Student: One phenylalanine, on a target helix, is touched by two of this nanobody's loops. The target is Protein ROOT INITIATION DEFECTIVE 3, from Pentapetalae.

Target sequence: MEVVIASSPIDAGISCWDLHSGAEQLRYRSCASTPHGLTCVGQRFLASSQLRDSSSSSGSVLYWSWNKPQVEIKSFPAEPIKPLASNREGTYIIGGGLSGYIYFWEVASGMLLKKWHGHYRAVTCLVLSDDESLLISGAEDGSVRVWSLFMIFDDIRREEAKHLFEHSFNEHSLCVTNIVGGYGGCNAIIVSASEDRTCKVWSLSKGKLLRNIIFPSIIDAIALDPGEHVFYAGSRDGKIYIAALSAESYI

Starting nanobody: QVQLQESGGGLVQPGGSLRLSCAASGSDFSNAIAGWYRQTPGNQRELVATILVAGPQLYADSLKGRFTISRENAENTVYLQMNSLKPEDTAIYYCKYSLSGGQDDLEDYWGQGTQVTVSS

Here is the predicted structure of the unmutated complex.
Amino acid sequence: MEVVIASSPIDAGISCWDLHSGAEQLRYRSCASTPHGLTCVGQRFLASSQLRDSSSSSGSVLYWSWNKPQVEIKSFPAEPIKPLASNREGTYIIGGGLSGYIYFWEVASGMLLKKWHGHYRAVTCLVLSDDESLLISGAEDGSVRVWSLFMIFDDIRREEAKHLFEHSFNEHSLCVTNIVGGYGGCNAIIVSASEDRTCKVWSLSKGKLLRNIIFPSIIDAIALDPGEHVFYAGSRDGKIYIAALSAESYI
Amino acid sequence: QVQLQESGGGLVQPGGSLRLSCAASGSDFSNAIAGWYRQTPGNQRELVATILVAGPQLYADSLKGRFTISRENAENTVYLQMNSLKPEDTAIYYCKYSLSGGQDDLEDYWGQGTQVTVSS
């Protein structure tokens, strides 16, 4: 069964609809997901970050079982969390904080396994590479950073490295609004969108910008075509733009 | 008090295999991150492999496919299976455990090291 999950601004809830029929299947009440703060946690949970929670000044992360409308687990991070990402198996969840810190939790125990300074401003986007070896993060200052999870867990390297990231892409001038990644792990491309009205295509293997695309308005959403020839950009002007990933070798 | 006992090192021919073990005692390590580091003379320790609490494994790219980390929680033991060994794998191998110390802090414990030598 294919479903769409979205936060409702009217009811302050998260709804799940059947993709083909459009029928609402379930509603998770008393919450509103932050941008990119909604993720599946394996086959068991839906997780959503809340910047504010009546039970804590630091916000919360709420977990629901797929077949139950009531919150099953509520956790209280050290600070409000915006984006969430989880691995396919759902054994860990990664969150980005308002302070720019990135948090790596083990789902079953709730333990914090790693915490590191990802960005100077609030983290706005988190995505794992398709092989889950890399984490890509975006922030309010326009920075996009690529992290090797292996290197994050190398405690000796962390103490001596000048920087912990594999790449830092600093071409966006305003908040990063969305990031999507292609196939190929460390050889993938990624596409980032920003309030600077651009989308940028990056090579993970080369650590450099491949293409910069300027739009008439801010892009908030990106979808990558499975064939990776084009991407779709959802704009605040109400239009969906289609852009090529490669300009090929010509002027 | 916490103690880590490494074993399984030694001399092996190129192409051979070894299995390192690190048994932990003195605390409950079922919720620990465990890993193996190695050190050659004149260099700092480098991470070889780590295994997270719920089982996800991370490896150095150059060792992927040759080394496998695993754990046995009933015995508080982490293993490193090393196959297709090369002379450049010669090093002192250290196990490491990281436990939650509360308040989002991890406490690290290191083994004494076990020598692995790969030579004909």
């Amino acid at each position: 069964m294919e479903v769409v999950i979205a936060s409702s601004p009217i009811d302050a809830g998260i709804s799940c609809w059947d993709l083909h029929s459009g029928a609402e299947q379930l509603r998770y009440r008393s919450c509103a997901s932050t941008p990119h703060g909604l993720t599946c946690v394996g086959q068991r949970f839906l997780a959503s970050s809340q910047l504010r929670d009546s039970s804590s000044s630091s916000g919360s992360v709420l977990y629901w079982s797929w077949n139950k409308p009531q919150v099953e687990i509520k956790s209280f991070p050290a600070e409000p969390i915006k984006p969430l990402a989880s691995n396919r198996e759902g054994t860990y969840i990664i969150g980005g904080g308002l302070s720019g810190y990135i948090y790596f939790w083990e789902v079953a125990s709730g333990m914090l396994l790693k915490k590191w300074h990802g960005h100077y401003r609030a983290v706005t986007c988190l995505v794992l590479s398709d092989d889950e070896s890399l984490l890509i993060s975006g922030a309010e200052d326009g920075s996009v950073r690529v992290w090797s999870l292996f290197m994050i867990f190398d405690d000796i390297r962390r103490e001596e490295a000048k920087h912990l990231f594999e790449h830092s892409f600093n071409e966006h001038s305003l908040c990063v609004t969305n990031i999507v990644g292609g196939y190929g792990g460390c050889n993938a491309i990624i596409v980032s969108a920003s309030e600077d009205r651009t989308c940028k295509v990056w090579s993970l293997s080369k650590g450099k910008l491949l293409r910069n695309i300027i739009f008439p308005s801010i892009i908030d959403a990106i979808a990558l075509d499975p064939g990776e020839h084009v991407f779709y950009a959802g704009s605040r002007d109400g239009k969906i733009y289609i852009a090529a990933l490669s300009a090929e070798s010509y002027i | 008090q916490v103690q880590l006992q490494e074993s399984g090192g030694g001399l092996v021919q190129p192409g051979g295999s070894l299995r390192l073990s690190c048994a932990a005692s003195g605390s409950d390590f079922s919720n620990a991150i465990a890993g193996w580091y190695r050190q050659t003379p004149g260099n700092q320790r480098e991470l070889v492999a780590t295994i997270l609490v719920a089982g996800p494994q991370l490896y150095a790219d150059s060792l992927k496919g040759r080394f496998t980390i695993s754990r046995e929680n009933a015995e508080n033991t982490v293993y490193l299976q090393m196959n297709s060994l090369k002379p450049e794998d010669t090093a002192i191998y250290y196990c490491k455990y990281s436990l939650s110390g509360g308040q989002d802090d991890l406490e690290d414990y290191w083994g004494q090291g076990t020598q692995v030598t790969v030579s004909s």

How do they meet?

Tutor: Every structure and outcome here is a computed estimate, not a measurement. Numbering runs sequentially along each chain. That phenylalanine is the target's Phe153, touched by CDR1 and CDR2. The binder's framework meets target residues Phe150 and Asp154 through Ile156, while CDR3 reaches Asp155 and the strand carrying Met111 and Leu112.

Student: Do phenylalanine in place of Val53 and alanine in place of Leu106 weaken or strengthen the binder's grip?

Tutor: They greatly weaken the predicted grip. In CDR2, Phe53 lies against the target's Glu106 as valine did, while CDR3's Ala106 loses a faint touch on the target's Leu112 and Leu113. Framework Gln44 also leaves the target's Ile156. These modest shifts hardly explain the drop.

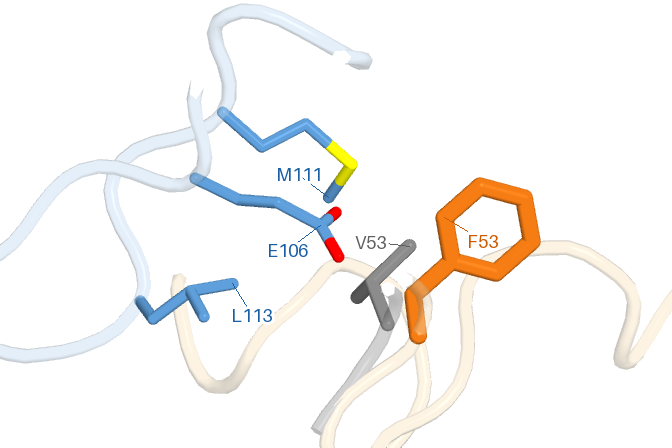
Phenylalanine in place of Val53 near Glu106, Met111 and Leu113, with the old side chain gray, the new orange and target residues blue. The close-ups each come from a single predicted structure, whose polar contacts are dashed; the text counts only contacts that most of the models share.

Student: What is the expected outcome of methionine in place of Val53 and tyrosine in place of Ser98?

Tutor: Likely far worse than the incumbent, still the starting design. Val53 touched the target's Glu106 and CDR3's Ser98 grazed its Asp155, but this mutant has no reliable pose. Either larger side chain might crowd the interface.

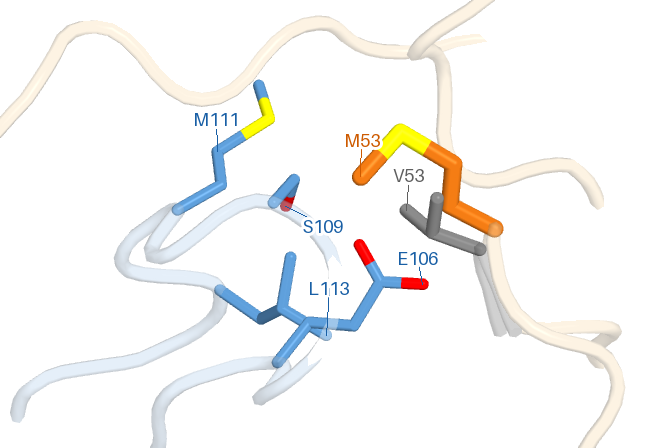
Methionine in place of Val53, near the target's Glu106, Met111 and Leu113.

Student: With serine in place of Leu52 and phenylalanine in place of Tyr59, would binding get stronger?

Tutor: No, it is predicted to weaken sharply. CDR2's Leu52 rested on the target's Phe104 and Phe153; serine reaches neither. Position 59 skims the target's Phe150 either way. Lost hydrophobic packing is the likely cost, despite new backbone hydrogen bonds to the target's Glu106.

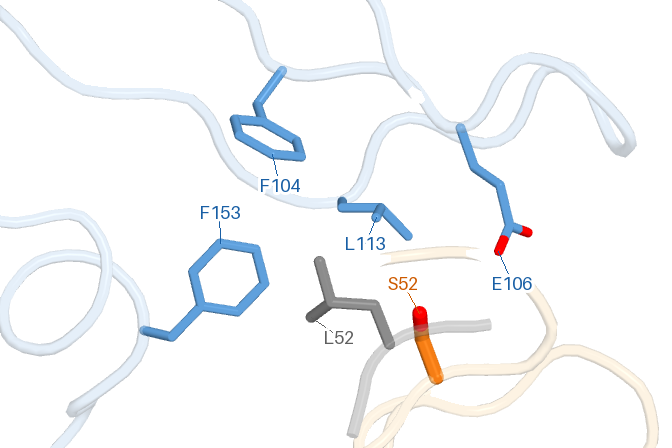
Serine in place of Leu52, near the target's Phe104 and Phe153.

Student: How do isoleucine in place of Thr50 and isoleucine in place of Leu52 affect the grip?

Tutor: They weaken it in the model. Ile50 gains packing on the target's Phe153 and Ile52 keeps both aromatic partners. However, the binder's Leu58 loses Phe153, and its Tyr37 loses a hydrogen bond to the target's Asp155 backbone. The branched side chains may displace their neighbours.

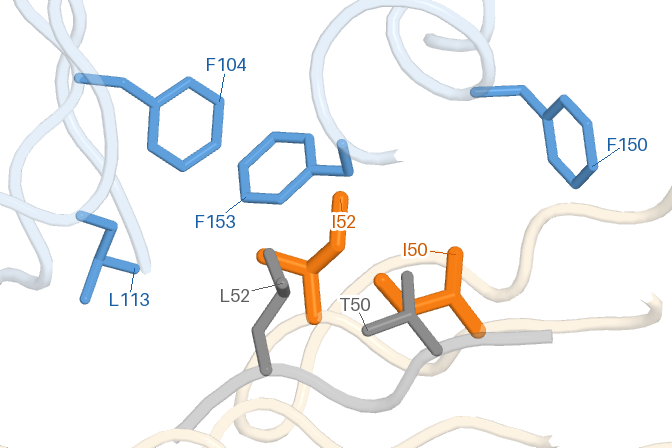
Isoleucine in place of both Thr50 and Leu52, near the target's Phe104, Phe150 and Phe153.

Student: What should I expect from proline in place of Ile33 and phenylalanine in place of Leu106?

Tutor: Binding likely comparable to the incumbent's. In CDR1, proline keeps the target's Leu113 but loses Phe153, while Phe106 settles onto the target's Leu112 and Leu113, which leucine only brushed. Gain and loss may cancel.

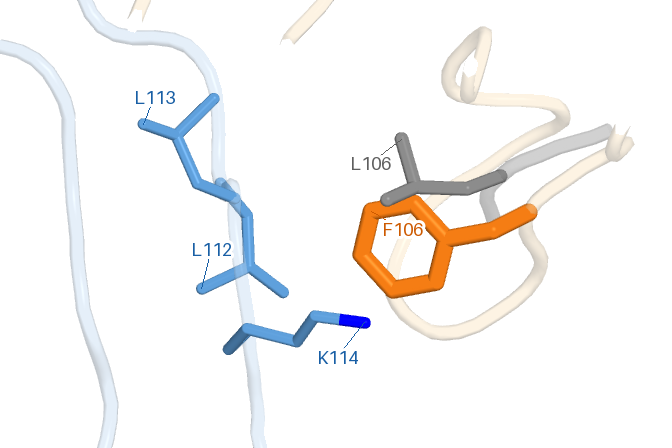
Phenylalanine in place of Leu106, near the target's Leu112 and Leu113.

Student: Would glycine in place of Leu58 and asparagine in place of Asp108 tighten binding?

Tutor: No, predicted binding falls steeply, with no dependable pose. CDR2's Leu58 covered the target's Leu149, Phe150 and Phe153, and glycine has no side chain to do so. That probably outweighs removing CDR3's negative charge beside the target's Asp155.

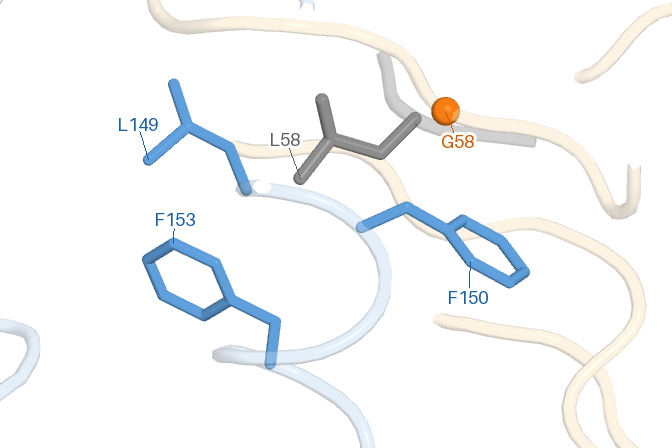
Glycine in place of Leu58, near the target's Leu149, Phe150 and Phe153.

Student: Do tyrosine in place of Ser100 and tryptophan in place of Asp104 change the grip?

Tutor: The computed grip is essentially unchanged. These CDR3 positions still touch the target's Met111 and Leu112, respectively. The big rings find no new partners, suggesting that bulk alone buys little here.

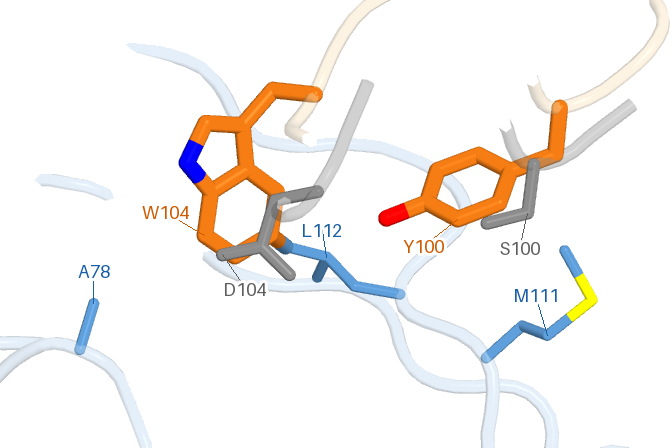
Tyrosine in place of Ser100 and tryptophan in place of Asp104, near the target's Met111 and Leu112.

Student: What is the outlook for methionine in place of Leu52 and phenylalanine in place of Leu58?

Tutor: Binding is likely impaired. Both keep their partners, and Met52 adds the target's Leu113. Elsewhere contacts are traded, with the binder's Ile33 leaving Phe153 and its Ala54 leaving the target's Thr91. The contacts offer no clear cause.

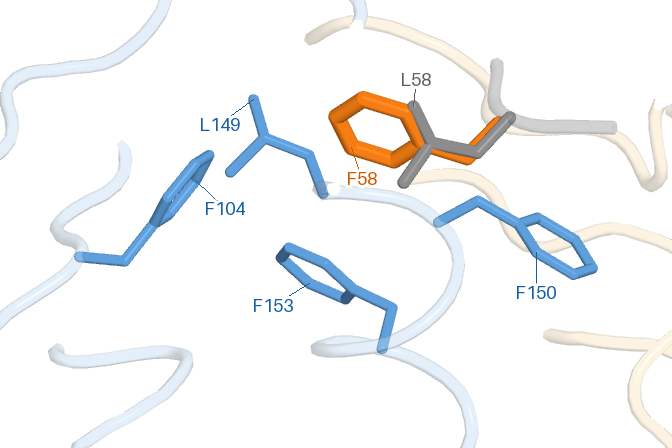
Phenylalanine in place of Leu58, near the target's Phe104, Leu149, Phe150 and Phe153.

Student: If the binder carried phenylalanine in place of Leu58 and aspartate in place of Gln103, would it bind more strongly?

Tutor: Yes, by prediction, and this mutant becomes the incumbent. Phe58 covers the target's Leu149, Phe150 and Phe153, while the binder's Thr50 gains Phe153 and its Ala54 backbone bonds to the target's Glu106. CDR3's position 103 has no lasting contact before or after. An aromatic ring plausibly suits this patch, which casts suspicion on Met52 earlier, though neither mutation here is isolated.

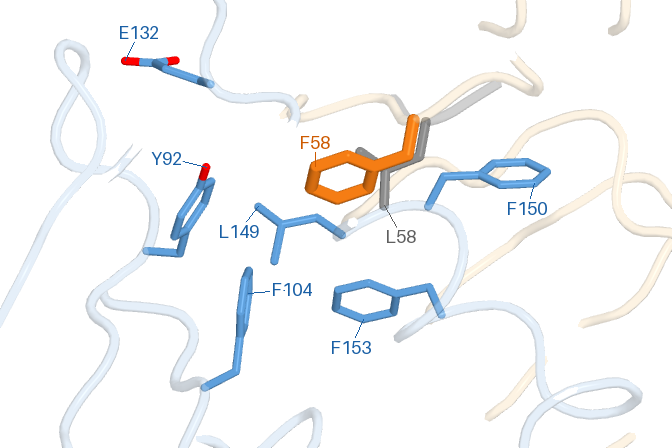
Phenylalanine in place of Leu58, near the target's Tyr92, Leu149, Phe150 and Phe153.

Student: Do proline in place of Phe58 and arginine in place of Lys96 loosen or tighten the hold?

Tutor: They loosen the modelled hold drastically, leaving no trustworthy pose. Proline removes the ring from the hydrophobic patch and constrains the backbone. Arginine stays positive but may not reproduce the salt bridge from CDR3's Lys96 to the target's Asp155.

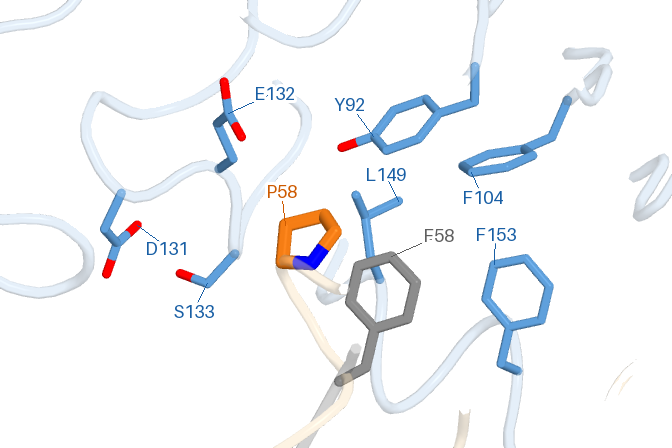
Proline in place of Phe58, laid onto the earlier design's pose, near the target's Tyr92, Phe104, Leu149 and Phe153.

Student: What is expected of arginine in place of Ser100 and histidine in place of Asp108?

Tutor: Likely improved binding, and both are carried forward. Ser100 had only grazed the target's Met111; arginine lies against it and hydrogen-bonds to the target's Leu112 backbone. His108 contacts the target's Asp155 without aspartate's repelling charge. Either could contribute.

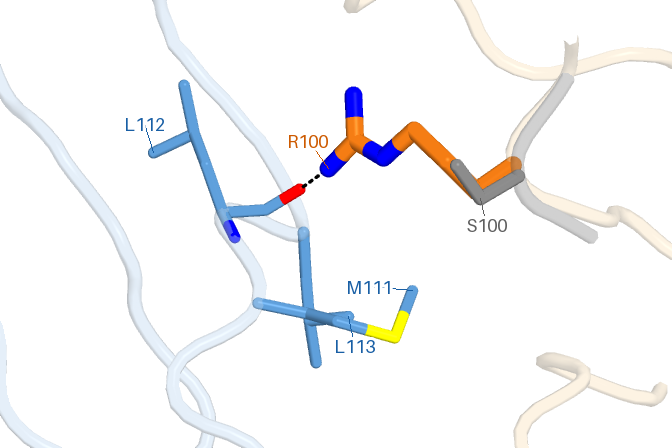
Arginine in place of Ser100, near the target's Met111 and Leu112.

Student: Would tyrosine in place of Thr50 and valine in place of His108 strengthen binding?

Tutor: No, it is expected to weaken greatly. Tyr50 still touches the target's Phe153, but the binder's Phe58 loses it, suggesting crowding. Val108 hardly reaches the target's Asp155, and the binder's Lys96 loses packing there too.

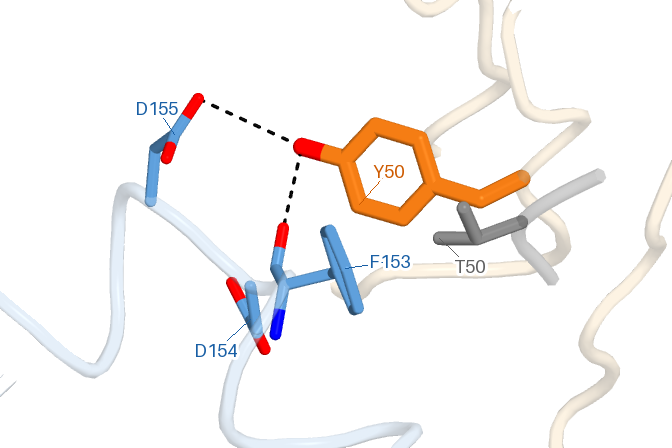
Tyrosine in place of Thr50, near the target's Phe153, Asp154 and Asp155.

Student: Which way do valine in place of Pro56 and phenylalanine in place of Leu106 move the grip?

Tutor: They strengthen the predicted grip, giving a new incumbent. CDR2's Val56 keeps the target's Thr91 and Tyr92 and adds a backbone hydrogen bond to its Glu106, plausibly because valine has the amide hydrogen that proline lacks. The binder's Val53 bonds there too, and its Phe106 turns a light touch on the target's Leu113 into packing. The credit cannot be divided.

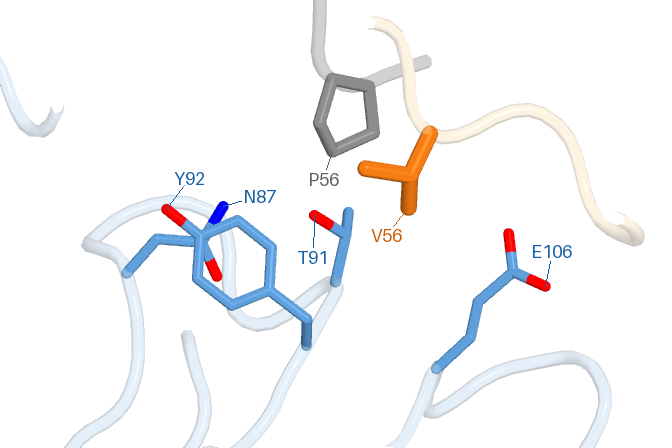
Valine in place of Pro56, near the target's Thr91, Tyr92 and Glu106.

Student: What is the forecast for tyrosine in place of Phe58 and glycine in place of Ser98?

Tutor: Likely impaired binding. Phe58 had by now also reached the target's Tyr92 and Phe104; tyrosine loses both, perhaps because its hydroxyl fits poorly. Gly98 gives up a faint contact with the target's Asp155 and may loosen CDR3.

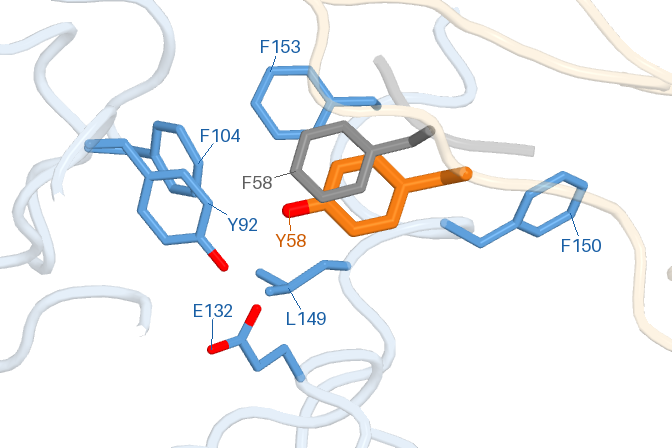
Tyrosine in place of Phe58, near the target's Tyr92, Phe104, Phe150 and Phe153.

Student: With serine in place of Arg100 and asparagine in place of His108, would binding get stronger?

Tutor: No, predicted binding stays about the same. The hydrogen bond to the target's Leu112 disappears, and asparagine skims Asp155 as histidine now does. That bond seems dispensable, so the earlier gain may owe more to removing Asp108's charge.

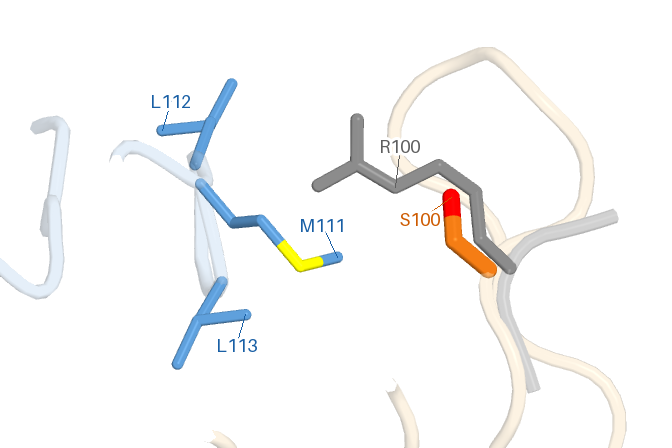
Serine in place of Arg100, near the target's Met111 and Leu112.

Student: Do leucine in place of Asn31 and tyrosine in place of Asp105 weaken or strengthen the grip?

Tutor: Neither, in the model. CDR1's position 31 only brushes the target's Met111 either way, and CDR3's position 105 stays without a stable contact.

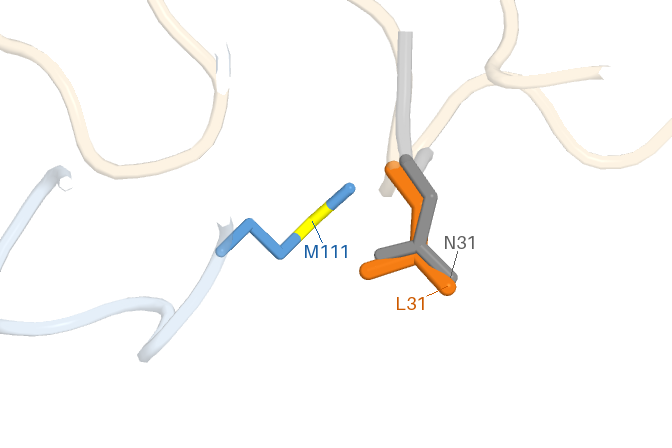
Leucine in place of Asn31, near the target's Met111.

Student: Which design is best overall?

Tutor: The incumbent with Val56, Phe58, Arg100, Asp103, Phe106 and His108. It is predicted to bind far better than the start, with a confidently modelled interface.

Final sequence: QVQLQESGGGLVQPGGSLRLSCAASGSDFSNAIAGWYRQTPGNQRELVATILVAGVQFYADSLKGRFTISRENAENTVYLQMNSLKPEDTAIYYCKYSLRGGDDDFEHYWGQGTQVTVSS

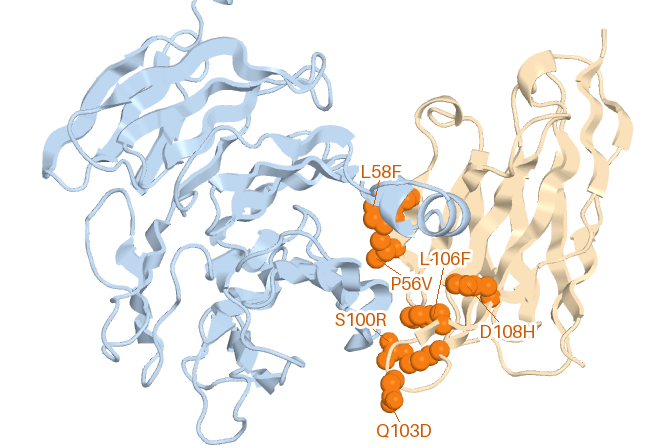
The whole final complex, target pale blue and binder pale orange, with side chains that differ from the start as orange spheres.

Student: So what does this target want from a binder?

Tutor: The predictions favor hydrophobic cover for its Phe104, Leu149, Phe150 and Phe153: phenylalanine at binder position 58, leucine at 52, and small threonine at 50. They favor valines at 53 and 56, in a CDR2 whose backbone hydrogen-bonds to the target's Glu106, and accommodate phenylalanine at binder position 106 against the target's Leu113.

Around the target's Asp154 through Ile156, the favored design keeps framework Tyr37, Leu47 and Trp110, the Lys96 salt bridge, and an uncharged polar residue at 108. Binder positions 31, 100, 104 and 105 appear tolerant. Since the mutations came in pairs, blame is inferred, but the predictions argue against bulk at 50 or 53, replacing Leu52, and glycine, proline or tyrosine at 58.